# Substitutions in a minibinder against a Nitrosotalea CBS domain-containing protein

The target is a CBS domain-containing protein from Nitrosotalea, possibly just one domain of it.

Target: MVMALAAHHVDIPHKTLGMIDDTTKDLPKVVSNPDGITVSSIMTRNVVTIDHTKTAHDAAVLMMEKRIGCVIITAYGKPFGIVTERDLARIVATLNMSNKCLILSYLASRPLIYANPTVTIQEAANILARYNIDHLPVLEGDKIVGMVTTRDLAMYLLYA

Starting minibinder: MPEEYDIPGPIFHSESGVFFMIRGQIEVIKEYKNDPEKYKMFKENFAKFVKESGLTADEVEEHLREVYGELDEDILEILEFLRNQ

Backbone model:
């Protein structure tokens, strides 16, 4: 079994924990239509989680069984990080070890980048673009209330 | 519905957000190539989004080549559609 320390050297994006909040006054404003449509109106509410002590293999199996591309990693019942199919593919491409040896607490994209439910779809698009991510968890405090993806936003715009 | 406030025209305030969503829409359109009704509708709505964002097809193509390098036939078809709108 490969030590968990080796996972720190995998080229996994390190993301700053944060919510786009009261500093948004200085950020470019995304306006393709009137404001008022928030992530809460389009988000997937059934978010799948996995404990941080599980492995990359466990996450891959869970993604396959649930037909999802992303799971939220929890530690002590609270949001800890995220792992995606893209992350797992990158690990396979860059690290020659068994997914059964890679503990999620070491390979998770951390800190978790998230939005609160009142973030607009325009703001969400900017967050996804800024951090080059495809999955944006939606939290109220420590509670996971949803997930918004690039595809969700694109579908919304294409059905407009 | 929401009252009007200081909203610029139909474009994203951040150009990176607009271009990010252009790429996202293209990926979805490609998924529906074998659904002619949705493929056409999505291309039409995409063209409207691009126009309302104040971008030309040439500017969109330039961005896509910067990100992807060579463009596949599916993307080139979408760009040709955009030019003809």
């Amino acid at each position: 079994m490969v030590m968990a320390l080796a996972a720190h050297h995998v080229d996994i994006p390190h993301k700053t924990l944060g919510m786009i909040d009261d500093t948004t006054k200085d950020l470019p404003k995304v306006v393709s239509n009137p404001d008022g449509i928030t992530v809460s109106s389009i988000m997937t509410r059934n978010v799948v989680t996995i404990d941080h002590t599980k492995t990359a293999h466990d996450a891959a199996v869970l993604m396959m069984e649930k037909r999802i591309g992303c799971v939220i990693i929890t530690a002590y019942g609270k949001p800890f990080g995220i792992v995606t199919e893209r992350d797992l593919a990158r690990i396979v491409a860059t690290l020659n070890m068994s997914n059964k040896c890679l503990i999620l607490s070491y390979l998770a994209s951390r800190p978790l980048i998230y939005a609160n439910p009142t973030v607009t779809i325009q703001e969400a698009a900017n967050i996804l673009a800024r951090y080059n991510i495809d999955h944006l968890p939606v939290l109220e405090g420590d509670k996971i209330v949803g997930m918004v993806t690039t595809r969700d936003l694109a579908m919304y715009l294409l059905y407009a | 519905m929401p009252e009007e406030y200081d909203i610029p025209g139909p474009i994203f305030h951040s150009e990176s957000g607009v271009f990010f969503m252009i790429r996202g829409q293209i990926e979805v359109i490609k998924e529906y190539k074998n659904d002619p009704e949705k493929y056409k509708m999505f291309k039409e709505n995409f063209a409207k989004f691009v126009k309302e964002s104040g971008l030309t097809a040439d500017e969109v193509e330039e961005h896509l080549r910067e990100v992807y390098g060579e463009l596949d036939e599916d993307i080139l078809e979408i760009l040709e559609f955009l030019r003809n709108q």

All structures and binding effects here, however plausible, are computed rather than measured.

## F42M

The starting design is the first template, the design to beat. Its Phe42, in helix 3, rests against target Leu158 and Tyr159. Does F42M leave predicted binding intact?

Result: No, it impairs it. Methionine reaches both residues, but the binder repositions. A flexible chain probably fits here less well than a flat ring.

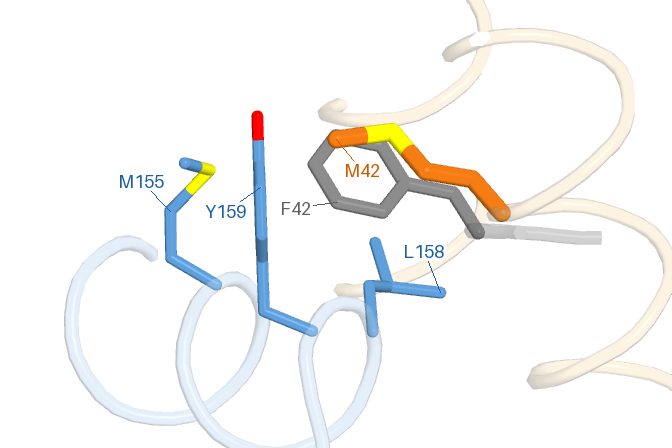
F42M near target Met155, Leu158 and Tyr159, with the old binder overlaid (old side chain gray, new orange, target blue). In every panel, a dashed line is a polar contact in that particular model; the text counts only contacts that most of the models share.

## N45Q

Binder Asn45, in helix 3, lies against target Leu158 and hydrogen-bonds to its backbone. Would N45Q be expected to bind any differently from the template?

Result: Yes, far more weakly. No reliable bound arrangement emerges. The extra methylene may push the amide out of hydrogen-bonding position.

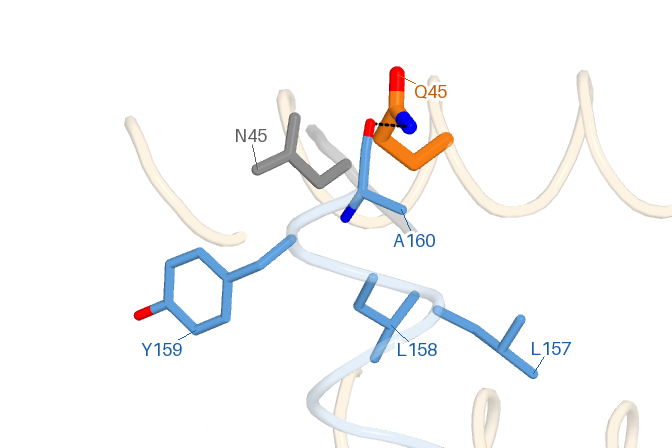
N45Q near target Leu157, Leu158, Tyr159 and Ala160.

## P2K/P8L

Neither binder Pro2, in helix 1, nor Pro8, in a loop, touches the target consistently. In which direction does P2K/P8L push predicted binding?

Result: Sharply downward. The binder moves, Lys2 finds no lasting partner, and Leu8 only grazes target Leu5 and Tyr131. Lost proline rigidity may matter, but neither substitution can be singled out.

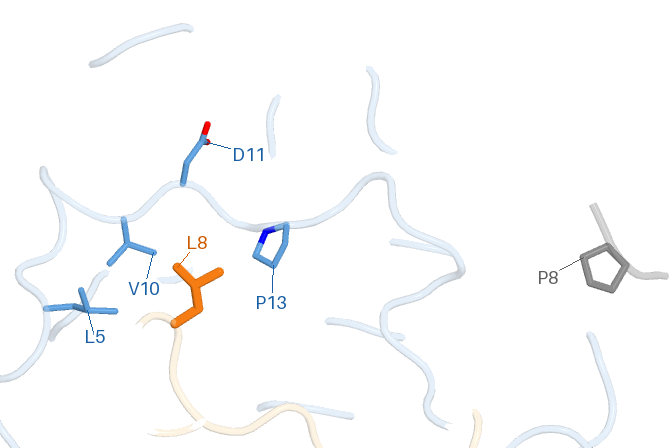
P8L near target Leu5, Val10, Asp11 and Pro13, with the old binder overlaid.

## F46W

Binder Phe46, in helix 3, just brushes target Leu158. Does F46W leave modelled binding intact?

Result: Yes, and it improves it, so this candidate becomes the template. The binder settles differently, yet Trp46 still only brushes Leu158. The contacts do not explain the gain, though the larger ring might brace the binder's helices.

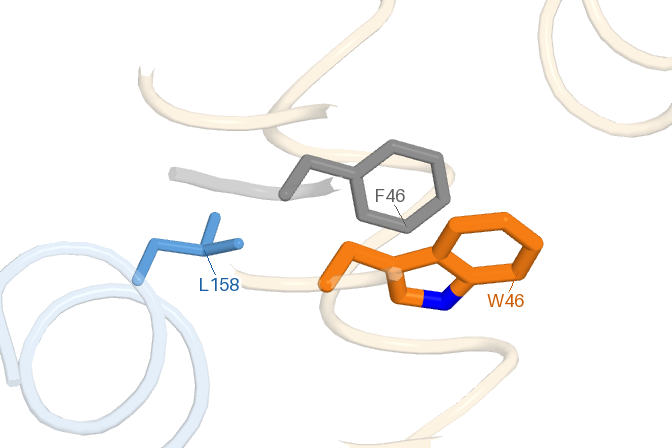
F46W beside target Leu158.

## I7V/E15L

In the binder's loop, Ile7 has no consistent target partner and Glu15 grazes target Ala129. Would I7V/E15L be predicted to bind any differently?

Result: Yes, far more weakly. Neither new residue holds a target contact. As the binder moves, its Asn45 gains contact with Leu158, but its Gly17 loses a backbone hydrogen bond to target Asn126. That loss may contribute, and either substitution could be responsible.

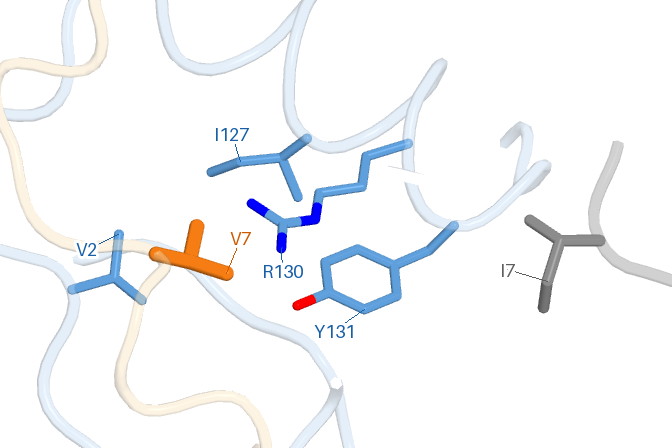
I7V near target Val2, Ile127, Arg130 and Tyr131, with the old binder overlaid.

## M1I

Met1, at the binder's N-terminus, makes no lasting contact with the target. Which way does M1I push computed binding?

Result: Steeply downward. The binder changes position, although Ile1 is just as unengaged. The contacts offer no explanation.

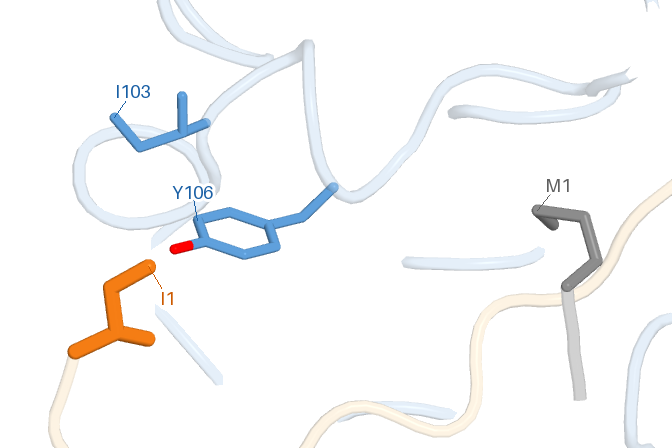
M1I near target Ile103 and Tyr106, with the old binder overlaid.

## M1G

This candidate removes the side chain of the same unengaged binder Met1. Does M1G leave predicted binding intact?

Result: No, it impairs it, though less than M1I. The binder again moves, with no lasting contact from Gly1. Why methionine is favored remains unclear.

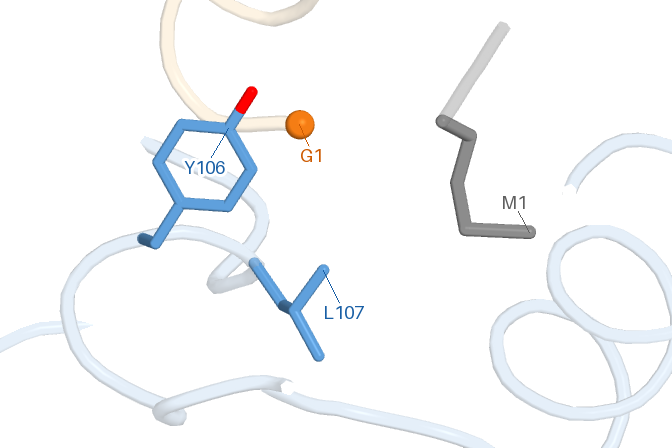
M1G near target Tyr106 and Leu107, with the old binder overlaid.

## Y5D

Binder Tyr5, in helix 1, has no regular partner on the target. Would Y5D be expected to bind any differently from the template?

Result: No, essentially no differently, and the template is kept. The binder shifts, but Asp5 also stays clear of the target, which probably explains why so different a side chain is tolerated.

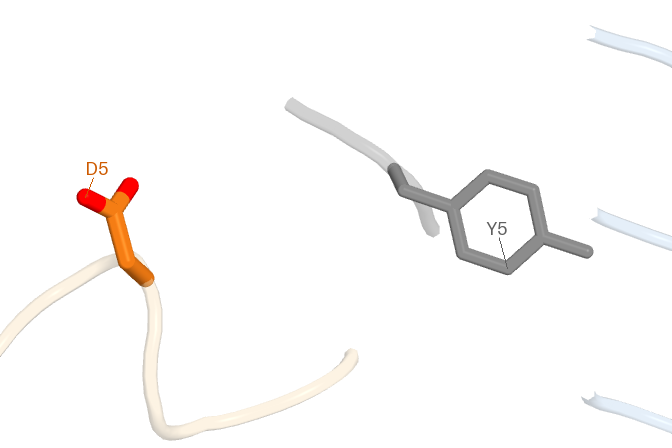
Y5D, with no target residue close enough to draw.

## V28P

Binder Val28, in helix 2, nestles against target Met155 and Leu158. In which direction does V28P push modelled binding?

Result: Far downward. The complex can no longer be modelled with confidence. Proline lacks the backbone NH that a helix needs and probably distorts this binding helix.

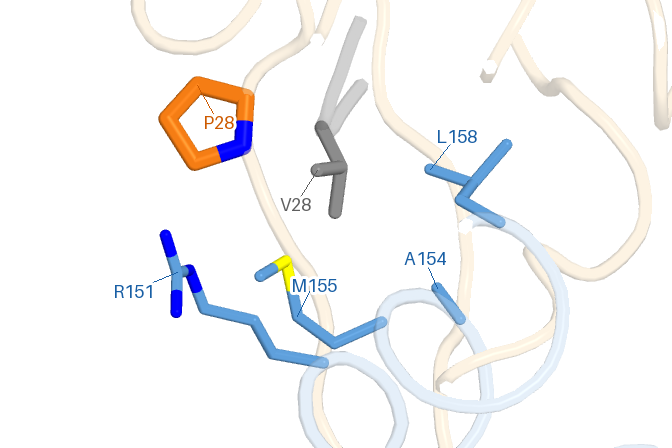
V28P laid onto the template's pose, near target Arg151, Ala154, Met155 and Leu158.

## F20Q

Binder Phe20, in helix 2, covers target Leu128, Ala129 and Thr150. Does F20Q leave predicted binding intact?

Result: No, it impairs it severely. Gln20 still meets Leu128 and Ala129, and hydrogen-bonds to Thr150 and the Ala129 backbone. But the binder moves, parting its Gly17 from target Asn126, Met21 from Ala154, and Gln25 from Leu157. New hydrogen bonds apparently cannot replace nonpolar cover on this largely hydrophobic patch.

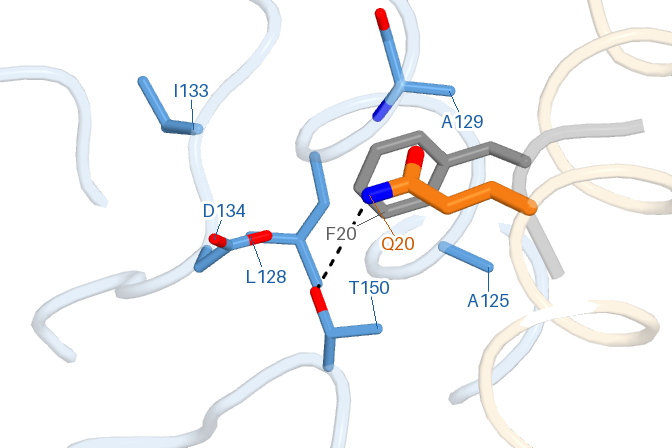
F20Q near target Ala125, Leu128, Ala129, Ile133, Asp134 and Thr150.

## V28I

Here binder Val28, which contacts target Met155 and Leu158, grows by one carbon. Would V28I be predicted to bind any differently?

Result: No, essentially no differently, so valine stays. Ile28 additionally reaches target Arg151 and Ala154, while the binder adjusts and its Met21 loses Ala154. Gains and losses may cancel.

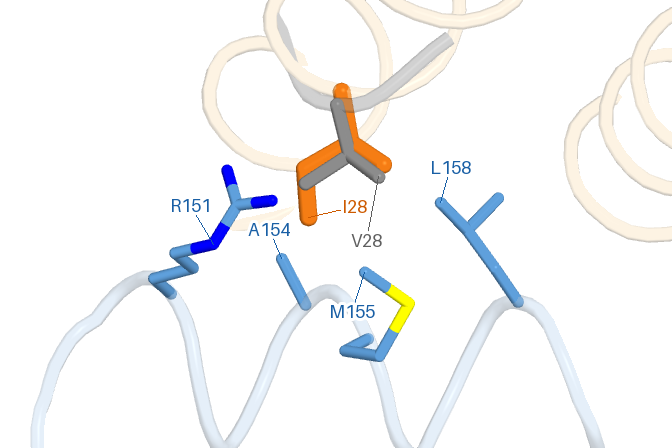
V28I near target Arg151, Ala154, Met155 and Leu158.

## G24A

Binder Gly24, in helix 2, lightly touches target Thr150 and Ala154. Which way does G24A push expected binding?

Result: Upward, making this candidate the template. Ala24 touches the same pair just as lightly, while the binder resettles and its Asn45 gains contact with target Leu158. Alanine favors a helix more than glycine does, so it may steady helix 2.

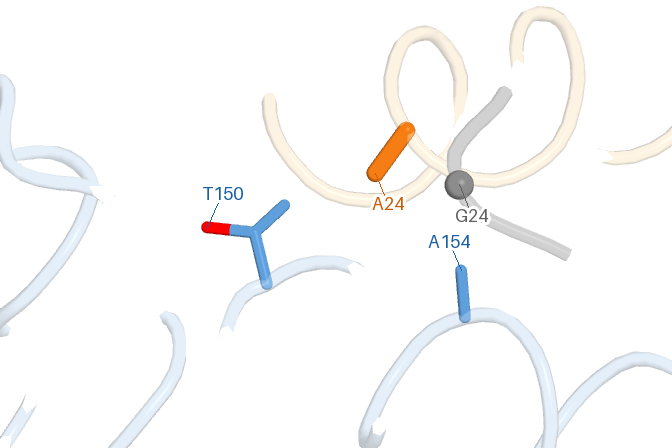
G24A beside target Thr150 and Ala154.

## F20L/E52K

Binder Phe20 sits on target Leu128, Ala129 and Thr150, while Glu52, in helix 3, has no stable target contact. Does F20L/E52K leave computed binding intact?

Result: Yes, and it improves it, so both substitutions enter the template. Leu20 keeps all three partners, Lys52 gains none, and binder Met21 slips off target Ala154 as the binder moves. Unlike glutamine, leucine keeps the patch hydrophobic, but the gain cannot be assigned to either substitution.

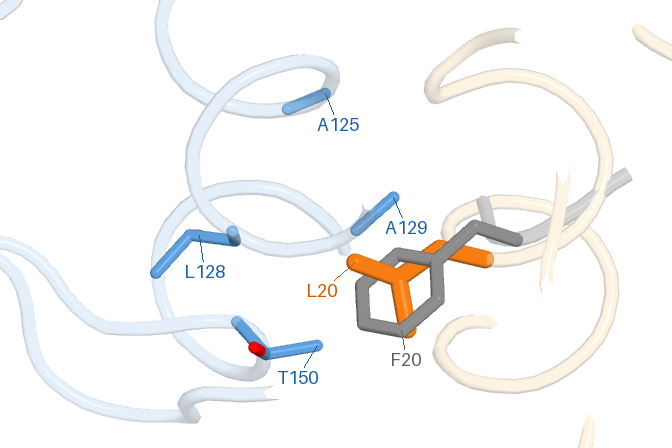
F20L near target Ala125, Leu128, Ala129 and Thr150, with the old binder overlaid.

## N45W

Binder Asn45 contacts target Leu158 and hydrogen-bonds to its backbone. Would N45W be expected to bind any differently from the template?

Result: Yes, more weakly. Trp45 leans on Leu158 and Tyr159 without that bond. The repositioned binder gains Met21 contact with target Ala154 and a Gln25 hydrogen bond to that residue's backbone. However, binder Gln25 loses Leu157, Ile29 loses Leu158, and Lys38 loses its hydrogen bond to Tyr159. Together with N45Q, this suggests that the site needs asparagine's short polar reach.

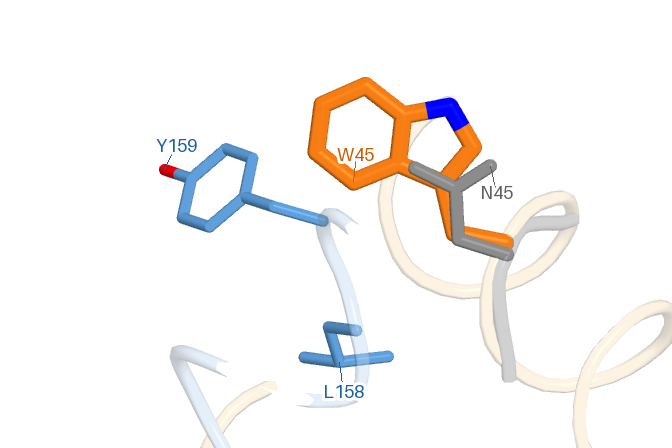
N45W beside target Leu158 and Tyr159, with the old binder overlaid.

## A24R

Binder Ala24 only skims target Thr150 and Ala154. In which direction does A24R push predicted binding?

Result: Essentially nowhere, and alanine stays. In an altered pose, Arg24 forms a salt bridge with target Asp134 and lies against Thr150, hydrogen-bonding to it. The cost of immobilizing and desolvating a long, charged side chain may offset these gains.

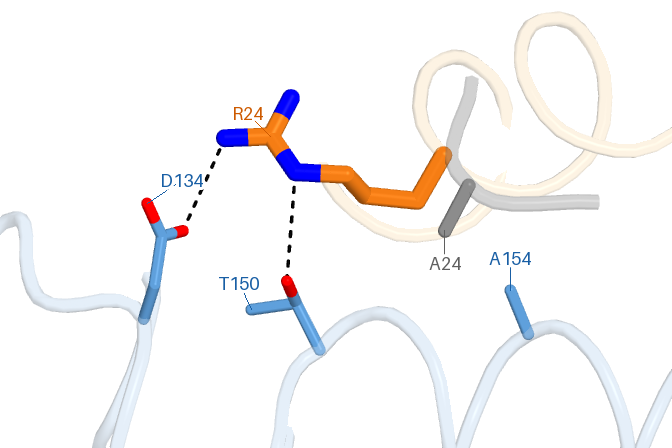
A24R near target Asp134, Thr150 and Ala154.

## F42R

Binder Phe42 lies across target Leu158 and Tyr159. Does F42R leave modelled binding intact?

Result: No, it impairs it badly. Arg42 keeps only Leu158. As the binder moves, its Lys38 and Met41 both lose Tyr159, and its Gln25 loses Leu157. Charge seems to suit this hydrophobic surface even less than methionine's flexibility.

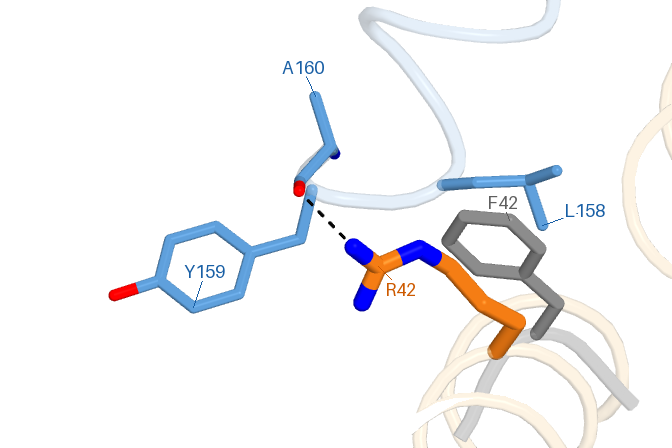
F42R near target Leu158, Tyr159 and Ala160.

## V28W

Binder Val28 fits against target Met155 and Leu158. Would V28W be predicted to bind any differently?

Result: Yes, far more weakly. Trp28 keeps both partners, adds Arg151 and Ala154, and hydrogen-bonds to the Arg151 backbone. Binder Phe42 gains target Met155, but Gln25 loses Leu157 as the binder shifts. A site that accepts isoleucine probably cannot take tryptophan without displacing the helix.

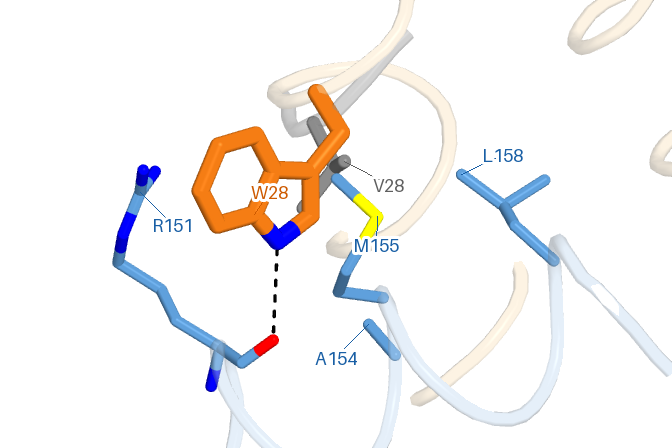
V28W near target Arg151, Ala154, Met155 and Leu158.

## The final design

The best design carries F20L/G24A/F46W/E52K. It has a confidently modelled interface and is predicted to bind far better than the starting design.

Final sequence: MPEEYDIPGPIFHSESGVFLMIRAQIEVIKEYKNDPEKYKMFKENWAKFVKKSGLTADEVEEHLREVYGELDEDILEILEFLRNQ

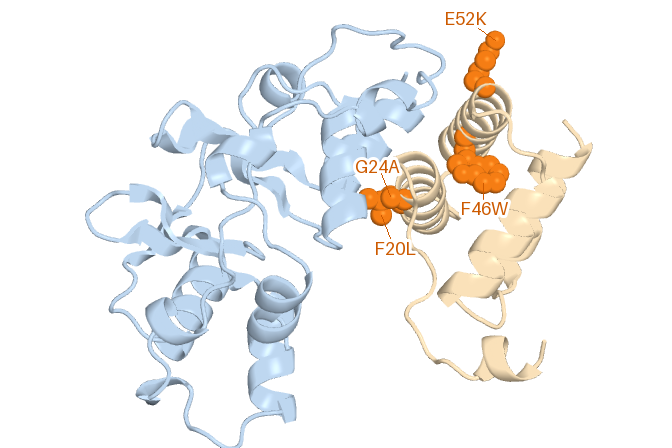
The final complex, with the target pale blue, the binder pale orange, and side chains that differ from the start as orange spheres.

## What the target wants

The predictions favor a mostly hydrophobic face on binder helices 2 and 3. Leu20 covers target Leu128, Ala129 and Thr150, and Met21 meets Ala125, Leu153 and Leu157. Binder Gln25, Val28, Ile29 and Phe42 surround target Leu158, while Met41 and Phe42 rest on Tyr159, and Phe49 on Val30 and Leu157. Polar links run from the binder's Gly17 backbone to target Asn126, Glu31 to Arg151, Lys38 to Tyr159, and Asn45 to the Leu158 backbone.

Among the binder residues tried, the predictions favor a nonpolar side chain at 20, alanine or arginine at 24, valine or isoleucine at 28, phenylalanine at 42, asparagine at 45 and tryptophan at 46. They disfavor glutamine at 20, proline or great bulk at 28, charge at 42 and longer side chains at 45. Most changes near the N-terminus also lower predicted binding despite little direct contact, and extra contacts alone are no guarantee of a better design.